Engineer: What is the target, and where does the binder sit?

Analyst: It is signal peptidase I from an Acidimicrobiia bacterium, possibly just one domain. The site is a patch of strands and neighbouring loops, which the 89-residue minibinder meets mainly with its first two helices. Every structure and outcome here comes from computation, and none has been confirmed by experiment.

Engineer: The target sequence is: MSRLRLFLTAVSATVVGFLARYVARFEAVDASMAPTIRAGDYLVATRLTGSSSRSVPPSTLVVFPHPTEADMLLVKRVVAVAGDTVGIHGGRLSVNQTALAQPWAQGALAGKGDWKLGKGQMFVLSDNRTVDTADSRTFGPIDTRSGVWRVRFRYWPISRIGAIGD

The starting binder is: MSKFEKTVKSVIEFVEDVKENGGDDSASEVFVAIRDYLKASYDSDKTSKKDKKKFKKVLKKHNRHRPGSDSESIEYLDKLIKLFKKALK

Modelled complex:
Amino acid sequence: MSRLRLFLTAVSATVVGFLARYVARFEAVDASMAPTIRAGDYLVATRLTGSSSRSVPPSTLVVFPHPTEADMLLVKRVVAVAGDTVGIHGGRLSVNQTALAQPWAQGALAGKGDWKLGKGQMFVLSDNRTVDTADSRTFGPIDTRSGVWRVRFRYWPISRIGAIGD
Amino acid sequence: MSKFEKTVKSVIEFVEDVKENGGDDSASEVFVAIRDYLKASYDSDKTSKKDKKKFKKVLKKHNRHRPGSDSESIEYLDKLIKLFKKALK
Repeated sequence: MSRLRLFLTAVSATVVGFLARYVARFEAVDASMAPTIRAGDYLVATRLTGSSSRSVPPSTLVVFPHPTEADMLLVKRVVAVAGDTVGIHGGRLSVNQTALAQPWAQGALAGKGDWKLGKGQMFVLSDNRTVDTADSRTFGPIDTRSGVWRVRFRYWPISRIGAIGD
Repeated sequence: MSKFEKTVKSVIEFVEDVKENGGDDSASEVFVAIRDYLKASYDSDKTSKKDKKKFKKVLKKHNRHRPGSDSESIEYLDKLIKLFKKALK
């Protein structure tokens, strides 16, 4: 599970207050994104607007609410955006019918399916596929209107500080 | 490019993005995230003695420019950008 704990400095921690903020800090609490993000990592992220979802760089790391589990925040990697098609067959990931290299991935890609991404949608995957985690293979594409955040850097612990995805 | 330069450039990029797109209520989160990032970079075994001196200096300046003494607005973020751009020289 790619769960996160939200940090807010002395300001409202309500869902409304969280969704209105541009900058938020998170602690990773599981291994679903290992080794990229490990439990105990502290992350800072900035909010994505609906218009910015199309300009999200490939392989961006995002934080978002679990589509069906209240009060659960997930962190995943974006592999496809609005207008893309995604295919998973025989352990292979394709985007727009072209195989996508996944140098970040740990373990085999399980599952199968085909998805067409509509406006404001992103297809997200766990980096660590050696653990049982939910991602778009389970709940489908996510919608940026649900409150999606771009991870900017890890600022704790000392041994793993720096920009993520370098 | 040194670890110090890479770190400071990423901080500048982050603060510039917050200035362009963020609201007035982001300053506290920005301060805390940058302080902890710089301190962790200073404390890291992988940071050279030369870079540790640079991180210590900029961390001291950052701690003096807190959002609570100024507007939680563009003025504070501008001061941060100037501080970190000077640190790259």

What touches what?

Analyst: In binder helix 1, Phe14 lies against target Val23, Val44, Thr46, Arg152 and Phe153, while Asp17 pairs with target Arg152. Helix 2 runs from target Arg25 across to Ile158. Each step is compared with the reference, the best design so far.

Engineer: If S10T+V18I were made, would binding suffer?

Analyst: Yes, predicted binding suffers. Binder Ser10 has no steady contact, and Val18 rests on target Tyr22 and Val23. Each substitution adds just a methyl group, yet the variant has no reliable placement, so contacts cannot explain the drop. The starting design remains the reference.

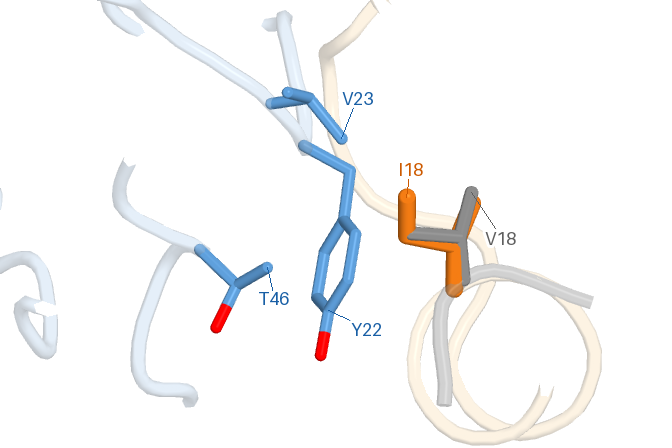
V18I overlaid on the earlier pose near target Tyr22, Val23 and Thr46, with the old side chain gray, the new one orange and target residues blue. Dashes in these pictures mark polar contacts in a single prediction; the text counts only contacts that most of the models share.

Engineer: How would A33I+Y37F change engagement with the target?

Analyst: It strengthens predicted engagement, and both substitutions carry forward. In helix 2, Ala33 touches only target Val44, whereas Ile33 also reaches target Arg25 and Phe153. Phe37 keeps the tyrosine's contacts with target Phe153 and Tyr155 and trades Gly162 for Ile161. Binder Ser44 also gains a hydrogen bond to the target Ile158 backbone. A larger aliphatic group and a ring without a hydroxyl plausibly suit this greasy surface, though their effects cannot be separated.

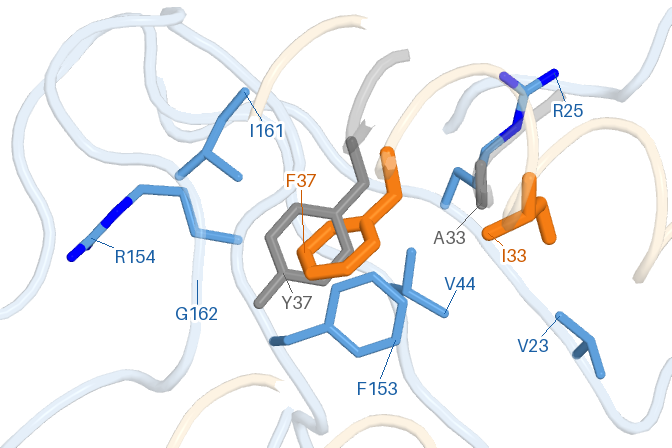
A33I and Y37F beside target Arg25, Val44, Phe153 and Ile161.

Engineer: S10T+A40N+S44N: good idea or bad idea?

Analyst: Good idea, as predicted affinity rises, and this becomes the reference. Binder Thr10 settles on target Phe153, which serine only grazes. Asn40 keeps alanine's contact with target Ile161, adds Ile158 and hydrogen-bonds to the Tyr155 backbone. Loop residue Asn44 retains serine's bond to the target Ile158 backbone. Amides suit exposed backbone groups, but the gain belongs to the set.

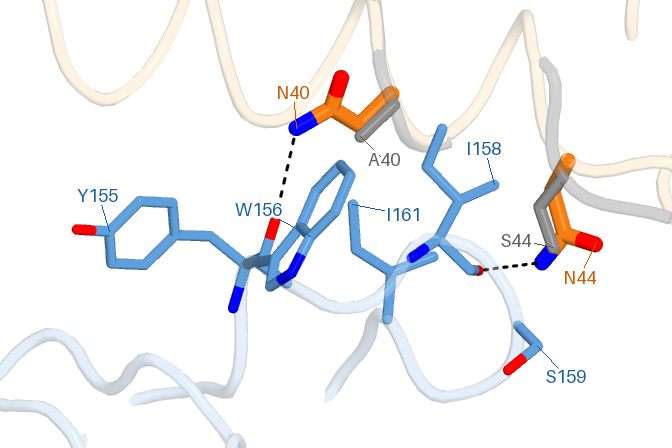
A40N and S44N near target Tyr155, Ile158 and Ile161.

Engineer: True or false: with D17N+E29H, the binder no longer binds as well as the reference.

Analyst: True, it is predicted to bind far less well. Binder Asp17 forms a salt bridge with target Arg152 and hydrogen-bonds to target Tyr22 and Thr46. Binder Glu29 pairs with target Arg25. Both negative charges disappear, which probably costs the pairing with these arginines, though the variant's position is too uncertain to show it.

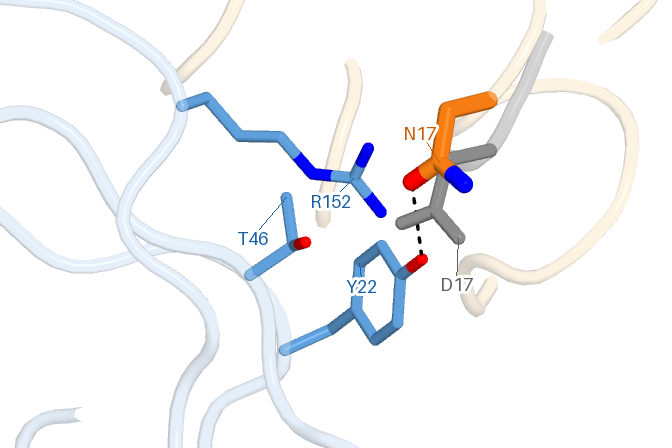
D17N with target Tyr22, Thr46 and Arg152.

Engineer: Would binding suffer under V18A+N21R+N44R?

Analyst: Yes, heavily in the prediction, and no dependable complex emerges. Binder Val18 and Asn21 both lean on target Tyr22, while Asn44 holds the target Ile158 backbone. Alanine offers less packing surface, and the new arginines bring bulk and positive charge to an arginine-bearing site. Any of these could be responsible.

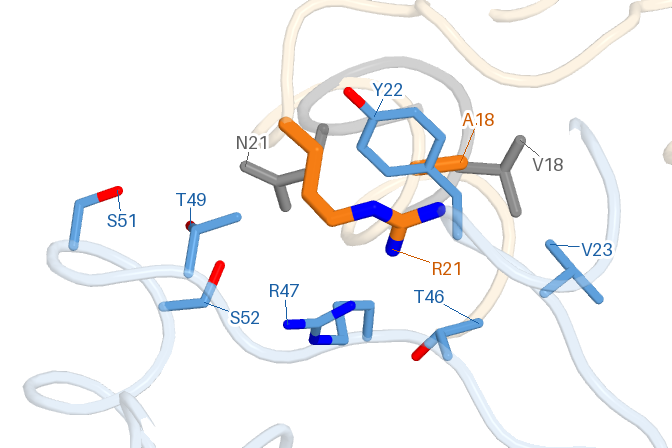
V18A and N21R near target Tyr22, Val23 and Thr46.

Engineer: What would V18I+N21K do to engagement?

Analyst: It weakens modelled engagement, so the reference stays. Binder Lys21 still touches target Tyr22, as asparagine does. But Ile18 keeps only target Val23, and binder Asp17 loses both its hydrogen bond and its packing with Tyr22. A looser hold on that tyrosine is a likely cause, without singling out either substitution.

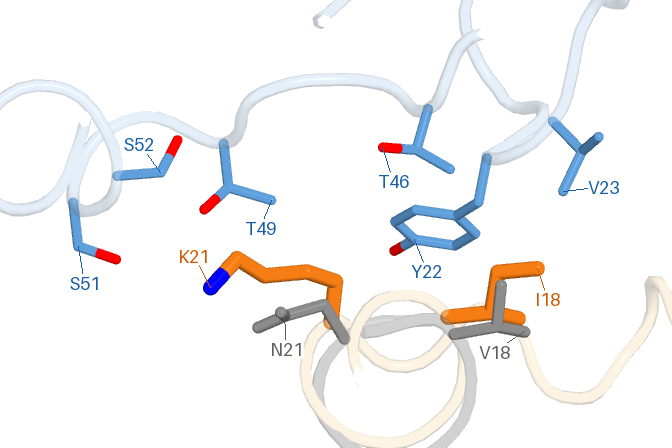
V18I and N21K next to target Tyr22 and Val23.

Engineer: Is I33A+F37Y+N40S a good idea or a bad one?

Analyst: A bad one, with predicted binding falling sharply and no trustworthy pose. In the reference, binder Ile33 and Phe37 share target Phe153, and Asn40 reaches target Tyr155, Ile158 and Ile161. Shrinking positions 33 and 40 and restoring the hydroxyl at 37 presumably undoes much of helix 2's hydrophobic fit.

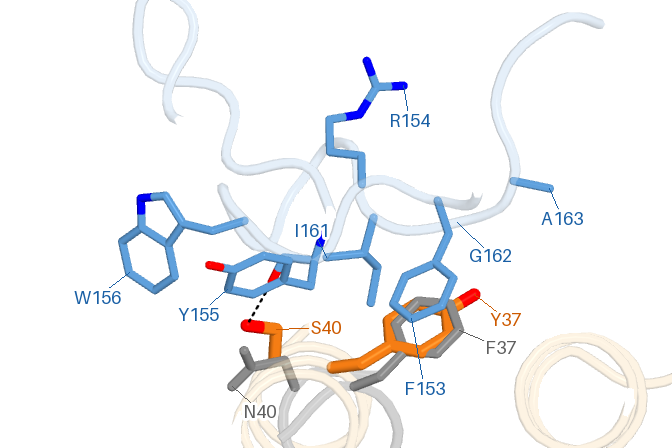
F37Y and N40S facing target Phe153, Tyr155 and Ile161.

Engineer: True or false: T7Q leaves the binder binding less well.

Analyst: False, it is predicted to bind better, and Gln7 is kept. Thr7, in helix 1, has no steady partner, while the longer glutamine hydrogen-bonds to the target Ile161 backbone. This substitution comes alone, so the gain is its own, probably through that extra reach. Binder Asn40 loses its bond to target Tyr155, which suggests that bond is dispensable.

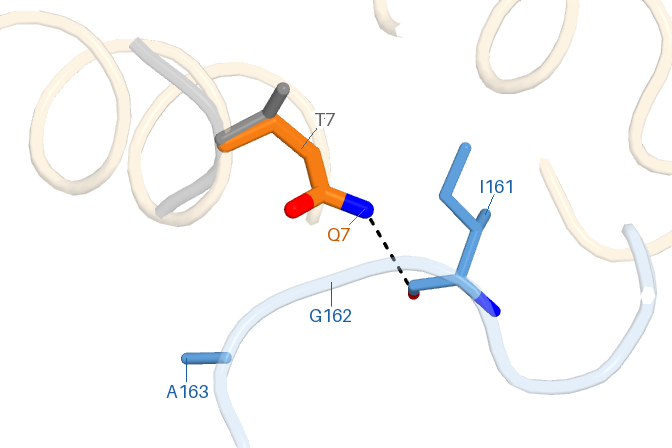
T7Q alongside target Ile161, Gly162 and Ala163.

Engineer: If V18I+D43K were made, would binding suffer?

Analyst: No, computed binding improves, and both join the reference. Binder Val18 at this point touches only target Tyr22, while Ile18 covers target Val23 too. Position 43 in helix 2 merely brushes target Ile158, as either aspartate or lysine. The gain comes despite binder Glu29 losing target Arg25 and Ile33 losing target Val44. Since V18I also appears in two weaker variants, its value seems to depend on context, or D43K supplies the benefit.

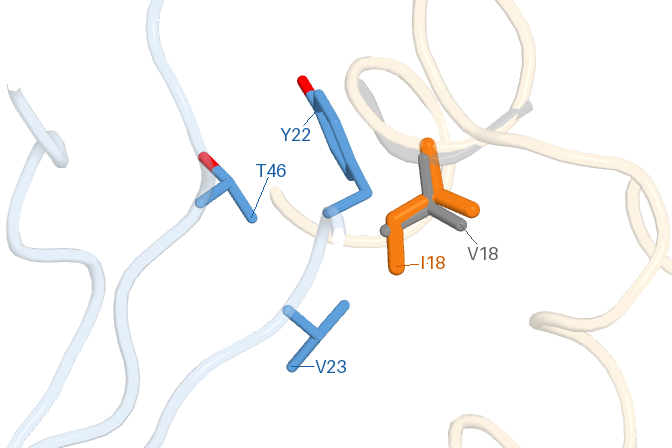
V18I near target Tyr22, Val23 and Thr46.

Engineer: How would F37L+K43M change engagement?

Analyst: It greatly weakens predicted engagement. Binder Leu37 retains target Phe153 and Ile161 but loses Gly162, and Met43 gives up lysine's faint touch on target Ile158. Binder Gln7 also loses its backbone hydrogen bond. Ile33 and Asn40 pick up some packing, evidently too little. Leucine may fill this space less well than a flat ring, though it is not tested alone.

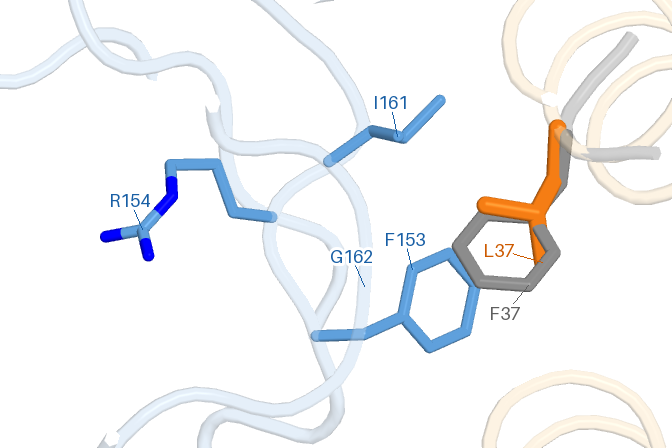
F37L against target Phe153, Ile161 and Gly162.

Engineer: A27L+Y42R: good or bad for binding?

Analyst: Good, the expected affinity rises, and this is the new reference. Neither helix 2 position makes steady contact with the target, before or after. Elsewhere, binder Asp25 gains packing on target Arg21, and Phe37 regains target Tyr155. The effect may be indirect, through how the helix and its preceding loop sit, but the contacts do not establish why.

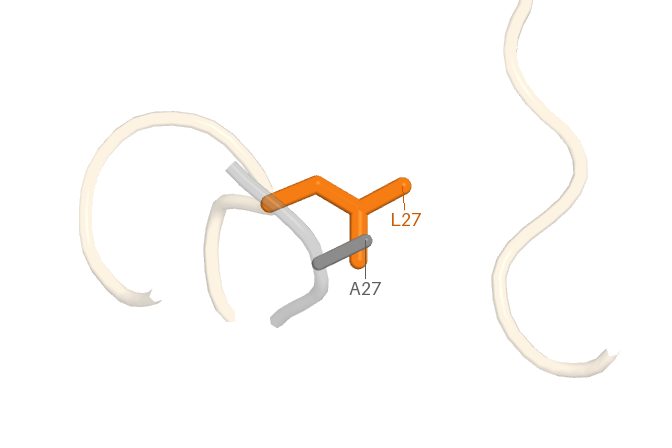
A27L, with no target residue close enough to be drawn.

Engineer: True or false: with N40S+S41P, the binder falls short of the reference.

Analyst: True, far short in the prediction, with no well-defined placement. Binder Asn40 rests on target Ile158, and Ser41 just grazes target Ile161. Serine shortens the reach at 40, and proline lacks the backbone NH that a helix uses, so it may distort the end of helix 2.

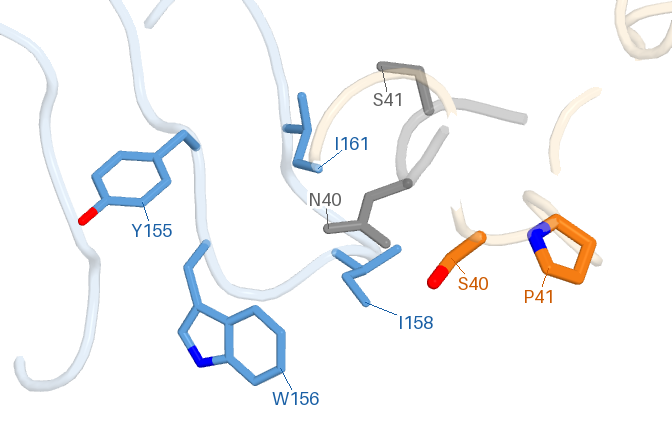
N40S and S41P near target Tyr155, Ile158 and Ile161.

Engineer: Would G23L+D25A make binding suffer?

Analyst: Yes, predicted binding suffers badly. Both lie in the binder loop between helices 1 and 2. Asp25 lies against target Arg21, Tyr22 and Val23 and hydrogen-bonds to the backbone of the latter two. Ala25 only skims those two, and binder Leu23 loses glycine's slight contact with Tyr22. Losing the hydrogen bonds is a likely cause, and replacing a flexible glycine may also strain the loop.

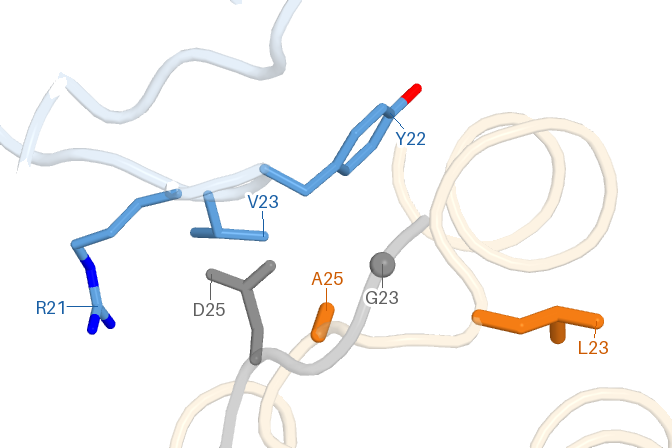
G23L and D25A by target Arg21, Tyr22 and Val23.

Engineer: How does D17Y+N44D alter engagement?

Analyst: Modelled engagement becomes much weaker. Binder Tyr17 still touches target Thr46 and hydrogen-bonds to Arg152, but the salt bridge and aspartate's bonds to target Tyr22 and Thr46 are gone. Binder Ile18, Asn21 and Asp25 also lose interactions with Tyr22, as though the bulky ring disturbs that corner. Binder Asp44 stays on target Ile158 without the backbone bond, perhaps because aspartate lacks asparagine's side-chain donor.

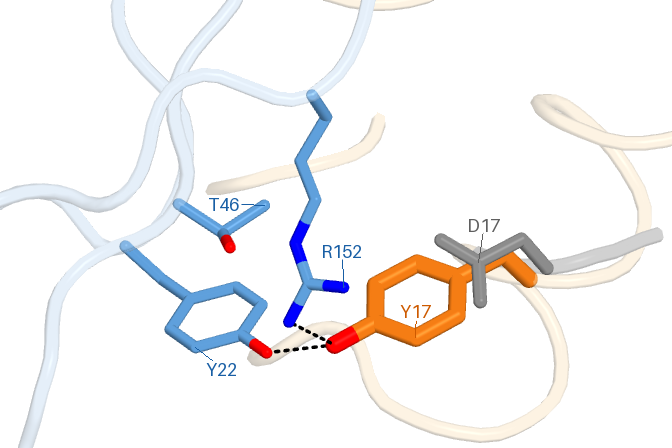
D17Y with target Tyr22, Thr46 and Arg152, the old binder overlaid on the new pose.

Engineer: And N21S+E29F, good idea or bad?

Analyst: Bad, since predicted binding drops steeply and the placement becomes unreliable. Binder Asn21 sits on target Tyr22, and Glu29 now forms a salt bridge with target Arg21. Serine may be too short to keep the first contact, and phenylalanine cannot supply the second.

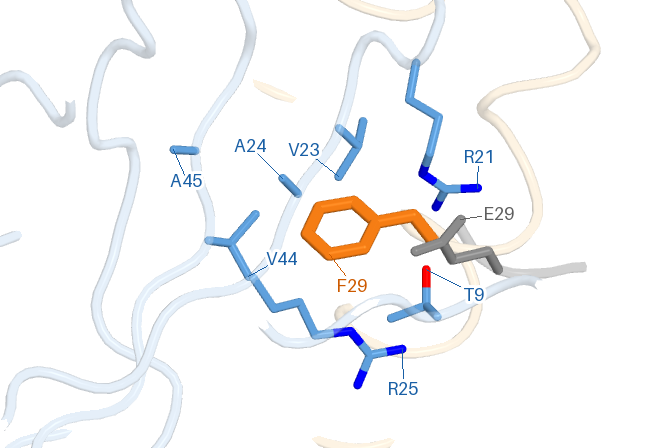
E29F overlaid on the earlier pose near target Arg21, Val23 and Arg25.

Engineer: Which design comes out best?

Analyst: The one carrying T7Q+S10T+V18I+A27L+A33I+Y37F+A40N+Y42R+D43K+S44N. It is predicted to bind far better than the start, with a confidently modelled interface.

Its sequence is: MSKFEKQVKTVIEFVEDIKENGGDDSLSEVFVIIRDFLKNSRKNDKTSKKDKKKFKKVLKKHNRHRPGSDSESIEYLDKLIKLFKKALK

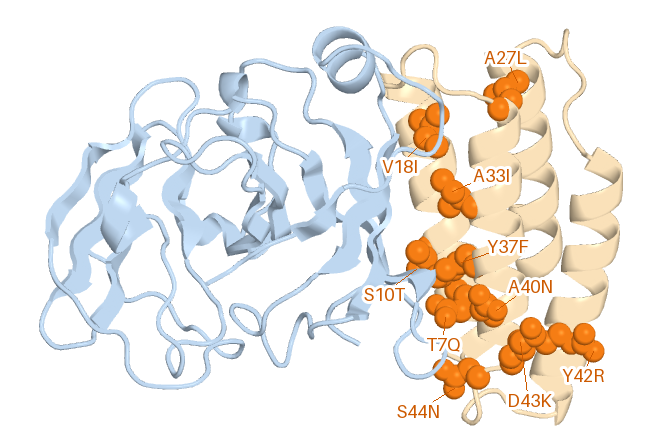
The final complex, with the target pale blue, the binder pale orange and side chains that differ from the start as orange spheres.

Engineer: So what does this target want from a binder?

Analyst: The predictions favor a hydrophobic centre, with binder Thr10, Phe14, Ile33 and Phe37 gathered on target Phe153, and Ile18 on target Tyr22 and Val23. Phe14 is never varied, so its importance rests on contacts alone.

Around that centre, they favor acidic side chains at binder 17 and 29, paired with target Arg152 and Arg21. They also favor polar groups that reach the target backbone: Gln7 to Ile161, Asp25 to Tyr22 and Val23, and Asn44 to Ile158. Asparagines at binder 21 and 40 add packing on target Tyr22 and Ile158.

They disfavor removing those acids, loosening the hold on target Tyr22, shrinking binder positions 33, 37 or 40, and putting proline in helix 2. Most of this evidence comes from combined substitutions, so it speaks more firmly for the pattern than for any single residue.